The target was an anti-sigma factor antagonist from Nonomuraea, possibly a single domain of the full protein.

Target sequence: MTVLSADVRFDAAHPVVRLSGELDLTSSAVLREAIETALGCRPATVELDAEALTFCDSQGLRALLQVQHCVTNAGAALRLTHVHGTFLRVLELTQLDKAFAVDSATGRGAGDTRARA

The site combined helices and loops. The target's helices supplied nonpolar residues such as Leu61, Leu65, Val90, Leu93 and Leu96, along with the basic Arg62 and Arg89. Its loops contributed the aromatic Phe55 and the acidic Glu22, Asp24 and Asp57.

The starting design was an 85-residue minibinder: VNEELRMRLYVKKSGVDAFEILLKDPQKGKKYARKVLAGLSPKFKAAFLDMLSLIIKIFATVTGTENTPFMKEIRRILKELEAEQ

Predicted complex (target, then binder):
Amino acid sequence: MTVLSADVRFDAAHPVVRLSGELDLTSSAVLREAIETALGCRPATVELDAEALTFCDSQGLRALLQVQHCVTNAGAALRLTHVHGTFLRVLELTQLDKAFAVDSATGRGAGDTRARA
Amino acid sequence: VNEELRMRLYVKKSGVDAFEILLKDPQKGKKYARKVLAGLSPKFKAAFLDMLSLIIKIFATVTGTENTPFMKEIRRILKELEAEQ
């Protein structure tokens, strides 16, 4: 199992949660706690920085959807940044990248499918 | 030995690949998924099927295609693969 870490930063115009590692069932609580911390200041936007996120399994993806719901219920928008690799590929294939505010233009990973622009 | 990590990465990639093939040609995707499943231990079979099932559900929901003949066929294929295990 790969341990997820989530670092919450408040040094930008909105809170940024930086994810590192893999998002799965055992790490979904780490994600939820970080998002709750970010929502504590009642921001208009919470950013998830996925630069160091390598992949999420099905339970991780479920956790992300739950977090999206939480953020929306708090009156904020969830923005995913630096989405790349297999994670970006999942979002694109399911068309979740169109449902989320995804900033895939800055993605890196397996960018051969996204770098056509 | 990092065999566990290698299998976790393989299962994730293979689940995504299987869905992509299913979208292009359901029968080819079914054959691909069977081949992958045949090579997996029970815990990794379950992980593969759970990933594939979730991706199919999300796609159908996001695109509004739950009730199209195509997506009904894809879900039928998933149920068939699940029953074979």

Binder helix 1 reached from the target's Glu22 and Asp24, past Phe55, to Arg89 and Leu93. Helix 3 lay against the target stretches from Asp57 to Leu65 and from Thr94 to Leu96. Each variant added one mutation to the incumbent, the best design so far, and was compared with it. All structures and outcomes here were computed, so experiments might show different effects on binding.

## Variant 1: p.Arg8Tyr

The helix 1 mutation p.Arg8Tyr underperformed the starting design in silico. Arg8 had formed salt bridges with target Glu22 and Asp24, whereas the tyrosine variant could not be placed on the target with confidence. A neutral ring was probably a poor substitute for a positive charge beside these carboxylates.

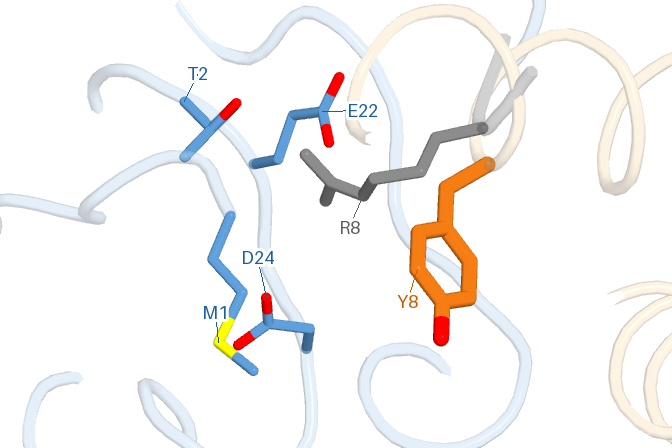
The p.Arg8Tyr variant laid onto the earlier pose, with the old side chain gray, the new one orange, and target Met1, Thr2, Glu22 and Asp24 blue. Throughout, dashed lines are the polar contacts of just the one model drawn; only those that persist from model to model count as bonds in the text.

## Variant 2: p.Val16Thr

Further along helix 1, p.Val16Thr ranked lower than the incumbent. Val16 had rested against target Arg89 and Val90, and no reliable arrangement of the complex emerged with threonine. The two side chains are similar in shape, which suggested that the trouble lay in bringing a hydroxyl into a nonpolar contact.

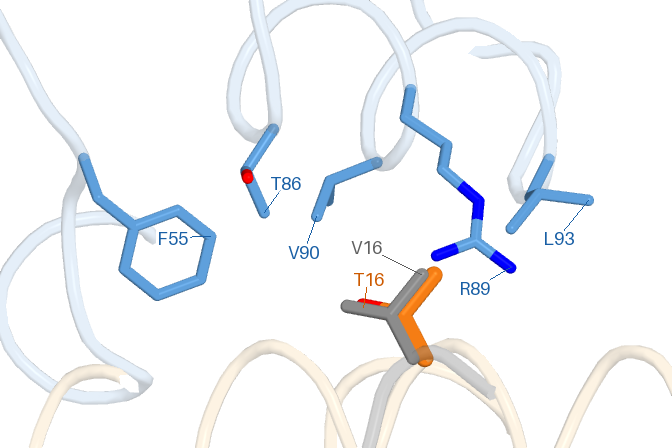
The p.Val16Thr variant overlaid on the earlier pose, with target Phe55, Thr86, Arg89, Val90 and Leu93.

## Variant 3: p.Leu9His

With p.Leu9His, the binder outperformed the incumbent in silico, and the mutation was carried forward. Leu9, in helix 1, had made no consistent contact with the target, but histidine settled against target Phe55. Its flat ring may have met the aromatic surface more readily than branched leucine did.

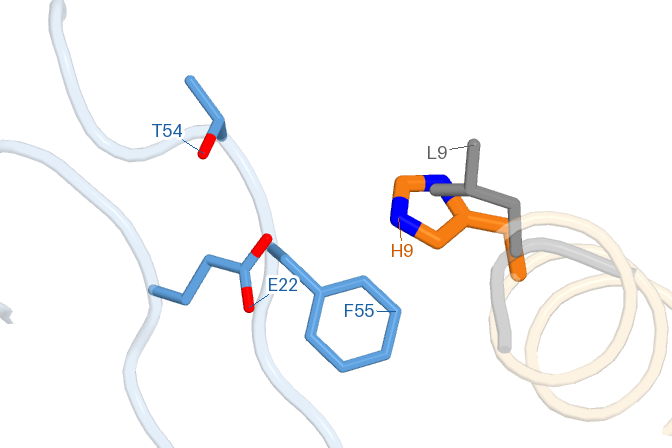
The p.Leu9His mutation beside target Glu22, Thr54 and Phe55.

## Variant 4: p.Phe59Tyr

In helix 3, p.Phe59Tyr was predicted to be harmless but offered no gain, so phenylalanine stayed. Both rings lay against target Thr94. The added hydroxyl apparently neither disturbed that packing nor found a useful partner.

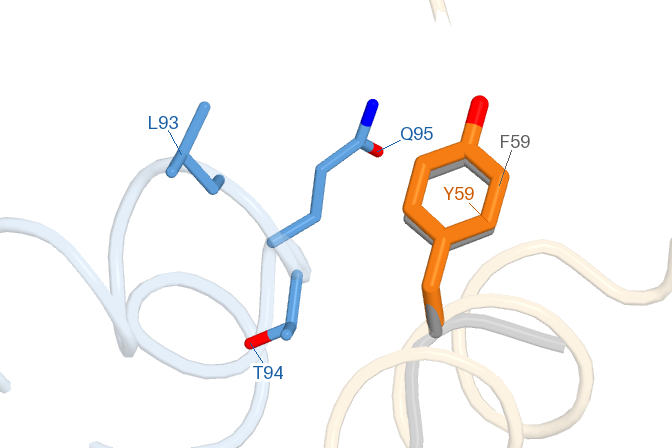
The p.Phe59Tyr mutation with target Leu93, Thr94 and Gln95.

## Variant 5: p.Asp50Glu

The variant carrying p.Asp50Glu ranked lower than the incumbent. From helix 3, Asp50 had made a hydrogen bond to target Ser58 and a salt bridge with Arg62, while glutamate only grazed Ser58 and Gln59. Since the charge was unchanged, the extra methylene probably moved the carboxylate out of register with its partners.

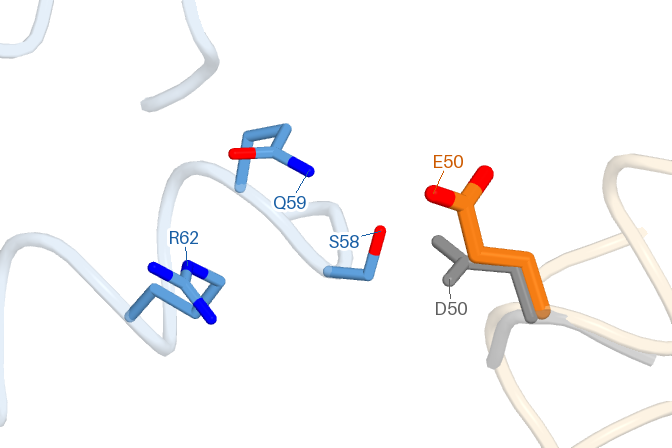
Target Ser58, Gln59 and Arg62 around the binder's p.Asp50Glu mutation.

## Variant 6: p.His9Gln

Back in helix 1, p.His9Gln was predicted to be harmful, and histidine was retained. Glutamine gave up the packing against target Phe55 and found no lasting contact in its place, perhaps because a polar amide offers less surface to an aromatic ring. Over in helix 3, binder Thr63 also lost its contact with target Gln95.

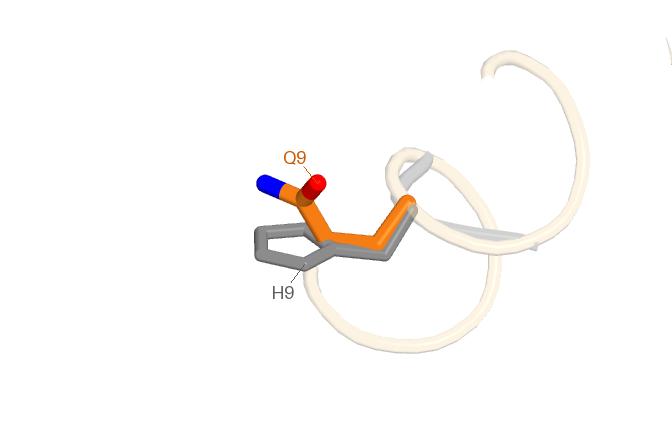
The p.His9Gln mutation, with the old binder laid onto the new pose and no target residue near enough to draw.

## Variant 7: p.Val16Asp

The p.Val16Asp variant ranked far lower than the incumbent. Valine had packed against target Arg89 and Val90, and aspartate left the binder's position uncertain. Although an acid near Arg89 might look attractive, this result and the threonine result together suggested that position 16 needed a nonpolar surface, with a charge costing more than a hydroxyl.

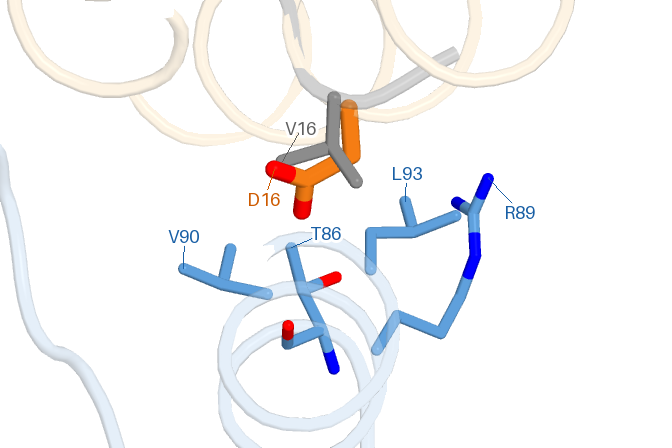
The p.Val16Asp variant superimposed on the earlier pose, with target Thr86, Arg89, Val90 and Leu93.

## Variant 8: p.Glu20Leu

Introducing p.Glu20Leu into helix 1 was predicted to be very harmful. Glu20 had paired with target Arg89 in a salt bridge while also leaning on Leu93. The leucine variant gave no trustworthy structure to inspect, but loss of the charge pairing was a likely cause, since leucine could at best have replaced the packing.

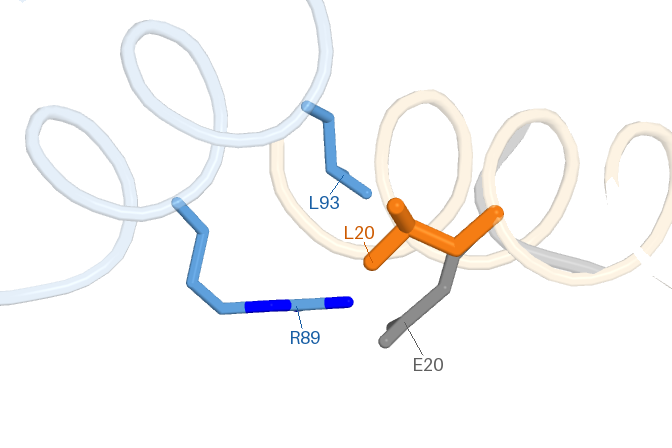
The p.Glu20Leu variant laid onto the earlier pose, beside target Arg89 and Leu93.

## Variant 9: p.Leu5Arg

Near the start of helix 1, p.Leu5Arg ranked higher, and the variant became the incumbent with His9 still in place. Leucine had only brushed target Glu22, whereas arginine formed a salt bridge with it. A long, positive side chain seemed well suited to the acidic loop that binder Arg8 already engaged.

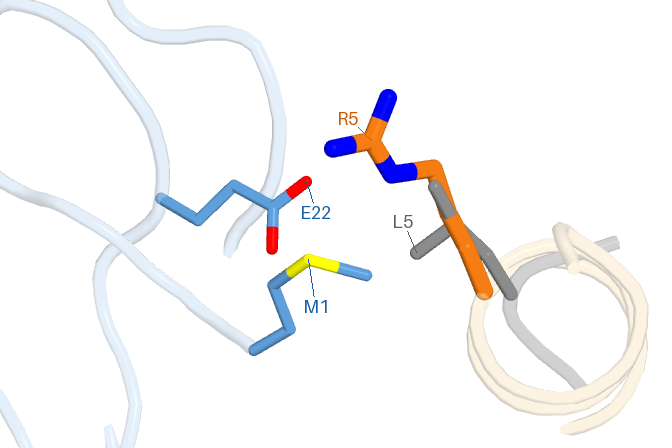
The p.Leu5Arg mutation near target Met1 and Glu22.

## Variant 10: p.Leu54Phe

The helix 3 mutation p.Leu54Phe underperformed in silico. Leu54 had fitted against target Ser58, Leu61 and Arg62. Phenylalanine kept Ser58 and Leu61 but lost Arg62, and binder Asp50 lost its salbridge to that arginine too. The bulkier ring may have unsettled the local fit enough to disrupt a neighbour's interaction.

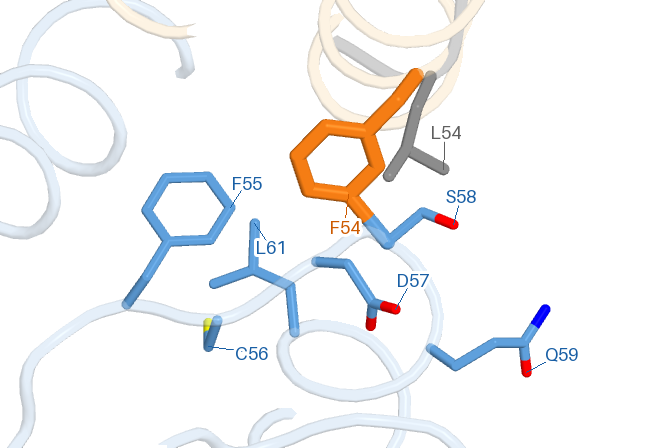
The p.Leu54Phe mutation, with the old binder laid onto the new pose, among target residues including Phe55, Asp57, Ser58 and Leu61.

## Variant 11: p.Ile58Val

One turn along helix 3, p.Ile58Val ranked lower than the incumbent. Isoleucine had spanned target Leu61, Leu65, Thr94 and Leu96, while valine reached only Thr94 and Leu96. Shortening the side chain by one carbon probably left this largely hydrophobic patch underfilled.

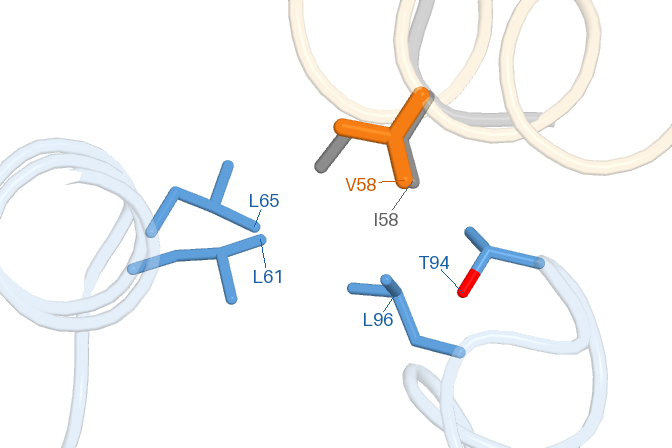
Target Leu61, Leu65, Thr94 and Leu96 around the binder's p.Ile58Val mutation.

## Variant 12: p.Phe19Leu

The binder with p.Phe19Leu underperformed in silico by a wide margin. Phe19, in helix 1, had lain against target Leu93, and with leucine the complex could not be modelled confidently. That modest contact did not fully explain so large a drop. The ring may also have supported the binder's own fold.

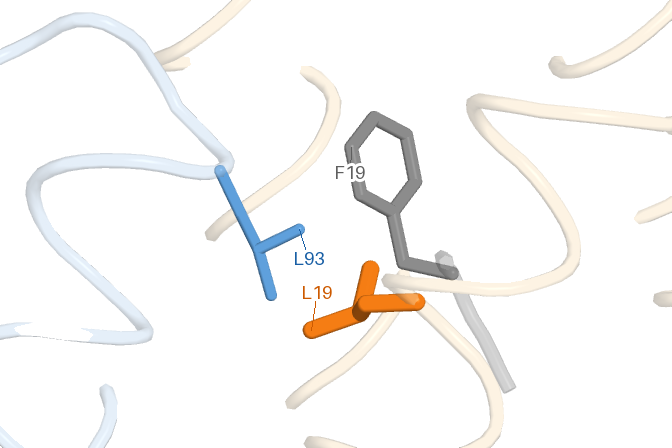
The p.Phe19Leu mutation next to target Leu93.

## Variant 13: p.Lys12Val

The helix 1 mutation p.Lys12Val ranked far higher and joined Arg5 and His9 in the incumbent. In the preceding design, Lys12 had touched target Phe55 and Thr86, whereas valine sat against Phe55 and Asp57. Lysine had formed no salt bridge there, so a compact nonpolar side chain may have fitted more snugly while avoiding the cost of partly burying a charge.

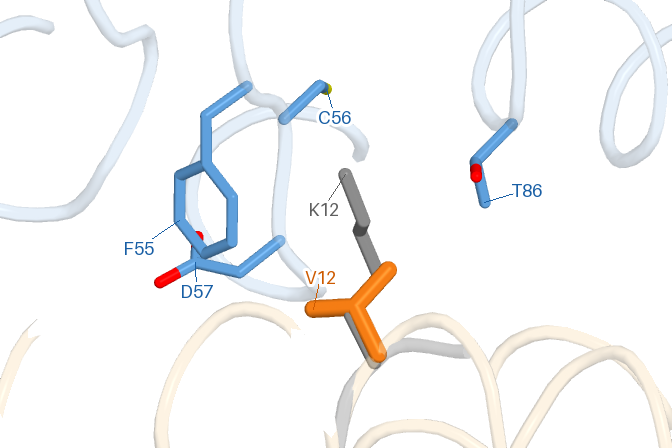
The p.Lys12Val mutation with target Phe55, Cys56, Asp57 and Thr86.

## Variant 14: p.Lys13Asp

The charge reversal p.Lys13Asp ranked about level with the incumbent and was not kept. Lys13, in helix 1, had sat close to the like charge of target Arg89. Aspartate removed that pairing and made a hydrogen bond to target Thr86. Both changes looked favourable, and the contacts did not explain the lack of a gain.

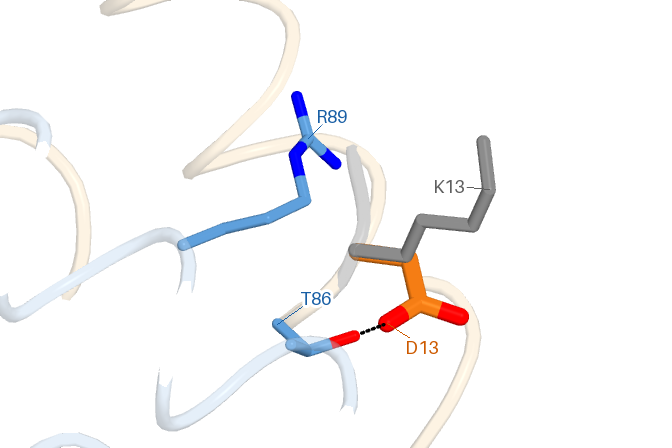
The p.Lys13Asp mutation beside target Thr86 and Arg89.

## Variant 15: p.Leu23Tyr

Predicted to be harmless, p.Leu23Tyr left the incumbent in place. Leu23, in helix 1, had made only glancing contact with target Leu93, and tyrosine made no steady contact at all. The position appeared to lie at the rim of the interface, with little to lose.

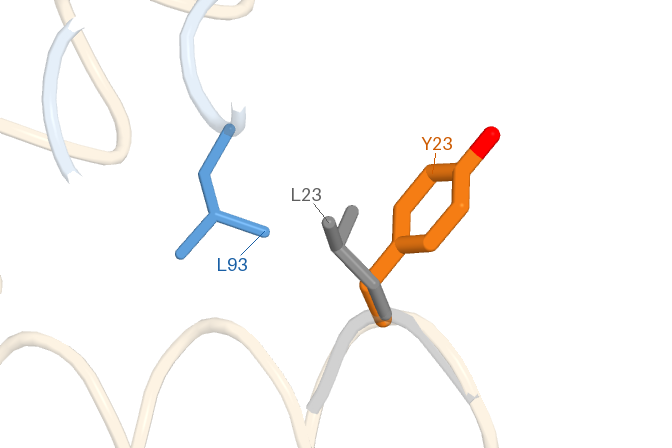
The p.Leu23Tyr mutation with target Leu93.

## Variant 16: p.Leu54Thr

In helix 3, p.Leu54Thr roughly matched the incumbent in silico, and leucine was retained. Threonine preserved the packing against target Ser58 and Leu61 and exchanged leucine's packing on Arg62 for a hydrogen bond. Set beside the phenylalanine result, this suggested that staying engaged with Arg62 without extra bulk mattered more than hydrophobicity.

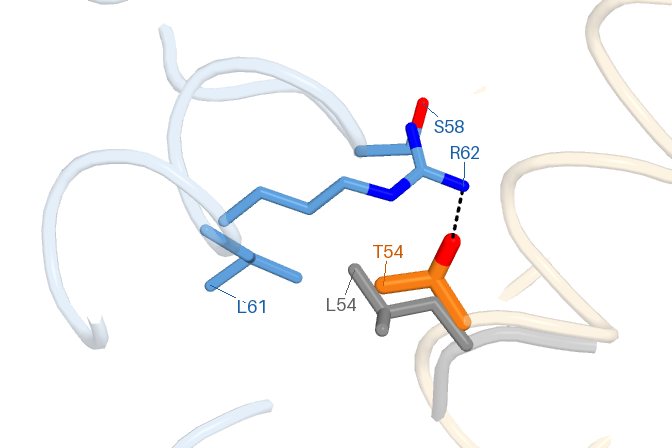
Target Ser58, Leu61 and Arg62 around the binder's p.Leu54Thr mutation.

## Variant 17: p.His9Met

The p.His9Met variant ranked about the same as the incumbent and was not adopted. Methionine lay against target Phe55, as histidine had. A ring therefore seemed unnecessary at this helix 1 position, provided the side chain made the contact that leucine and glutamine had missed.

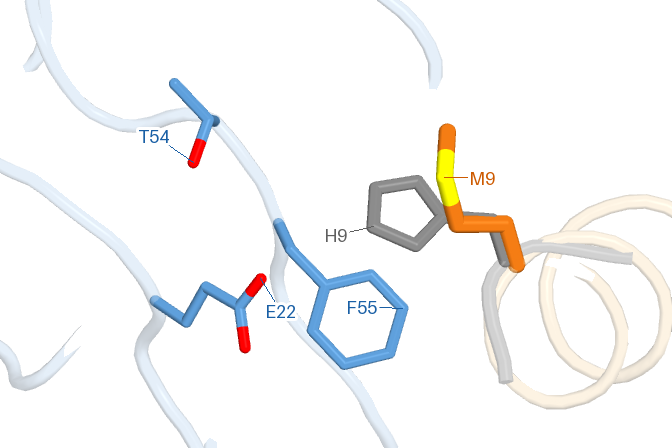
The p.His9Met mutation near target Glu22, Thr54 and Phe55.

## Variant 18: p.His9Arg

At the same position, p.His9Arg was predicted to be harmless without being helpful, so histidine stayed. Arginine maintained the contact with target Phe55 and added a salt bridge to Glu22. That bridge may have been worth little because binder Arg5 and Arg8 already paired with the same glutamate.

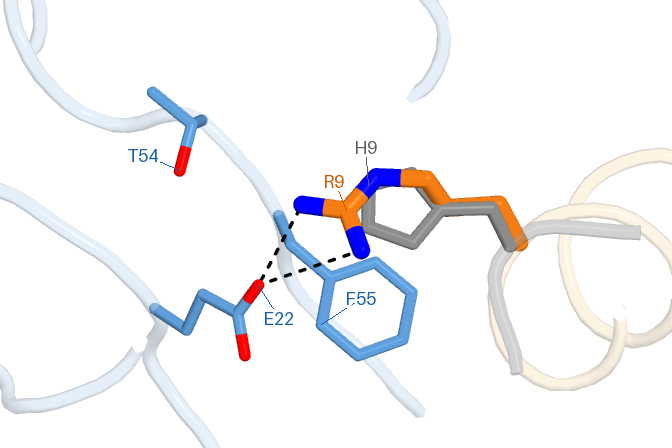
The p.His9Arg mutation alongside target Glu22, Thr54 and Phe55.

## The final design and the target's preferences

The best design combined p.Leu5Arg, p.Leu9His and p.Lys12Val, all in helix 1. It ranked far higher than the start, and its interface was predicted with confidence.

Final sequence: VNEERRMRHYVVKSGVDAFEILLKDPQKGKKYARKVLAGLSPKFKAAFLDMLSLIIKIFATVTGTENTPFMKEIRRILKELEAEQ

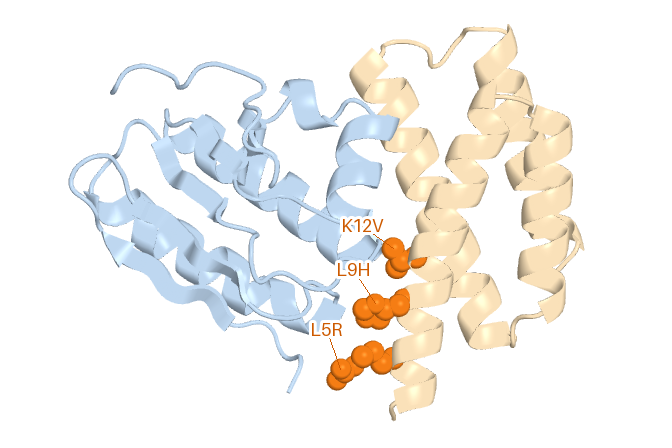
The whole final complex, with the target pale blue, the binder pale orange and the side chains that differ from the start as orange spheres.

Along binder helix 1, the predictions favoured arginine at positions 5 and 8, facing the target's acidic Glu22 and Asp24 patch. Against target Phe55, they favoured compact, nonpolar valine over lysine at position 12, and a side chain at position 9 that held contact with the ring, whether histidine, methionine or arginine. Around target Arg89, Val90 and Leu93, the preferred binder residues were nonpolar Val16, aromatic Phe19 and acidic Glu20, and the largest predicted losses came at these positions.

On helix 3, the predictions favoured a short acid, Asp50, for target Ser58 and Arg62, with leucine or threonine at position 54 and the full reach of Ile58 into the target's leucine patch. Binder positions 13, 23 and 59 each tolerated the one alternative tried. Binder Asp17, Met51, Ile55, Val62 and Thr63 also contacted the target but were never varied, so their preferences remained open.

The changes to avoid, by these predictions, were removing the charge at binder position 8 or 20, placing a polar or charged group at 16, and giving up the contact between position 9 and target Phe55. Size also appeared to matter in both directions, since the predictions disfavoured smaller side chains at 19 and 58, a longer acid at 50 and a bulky ring at 54.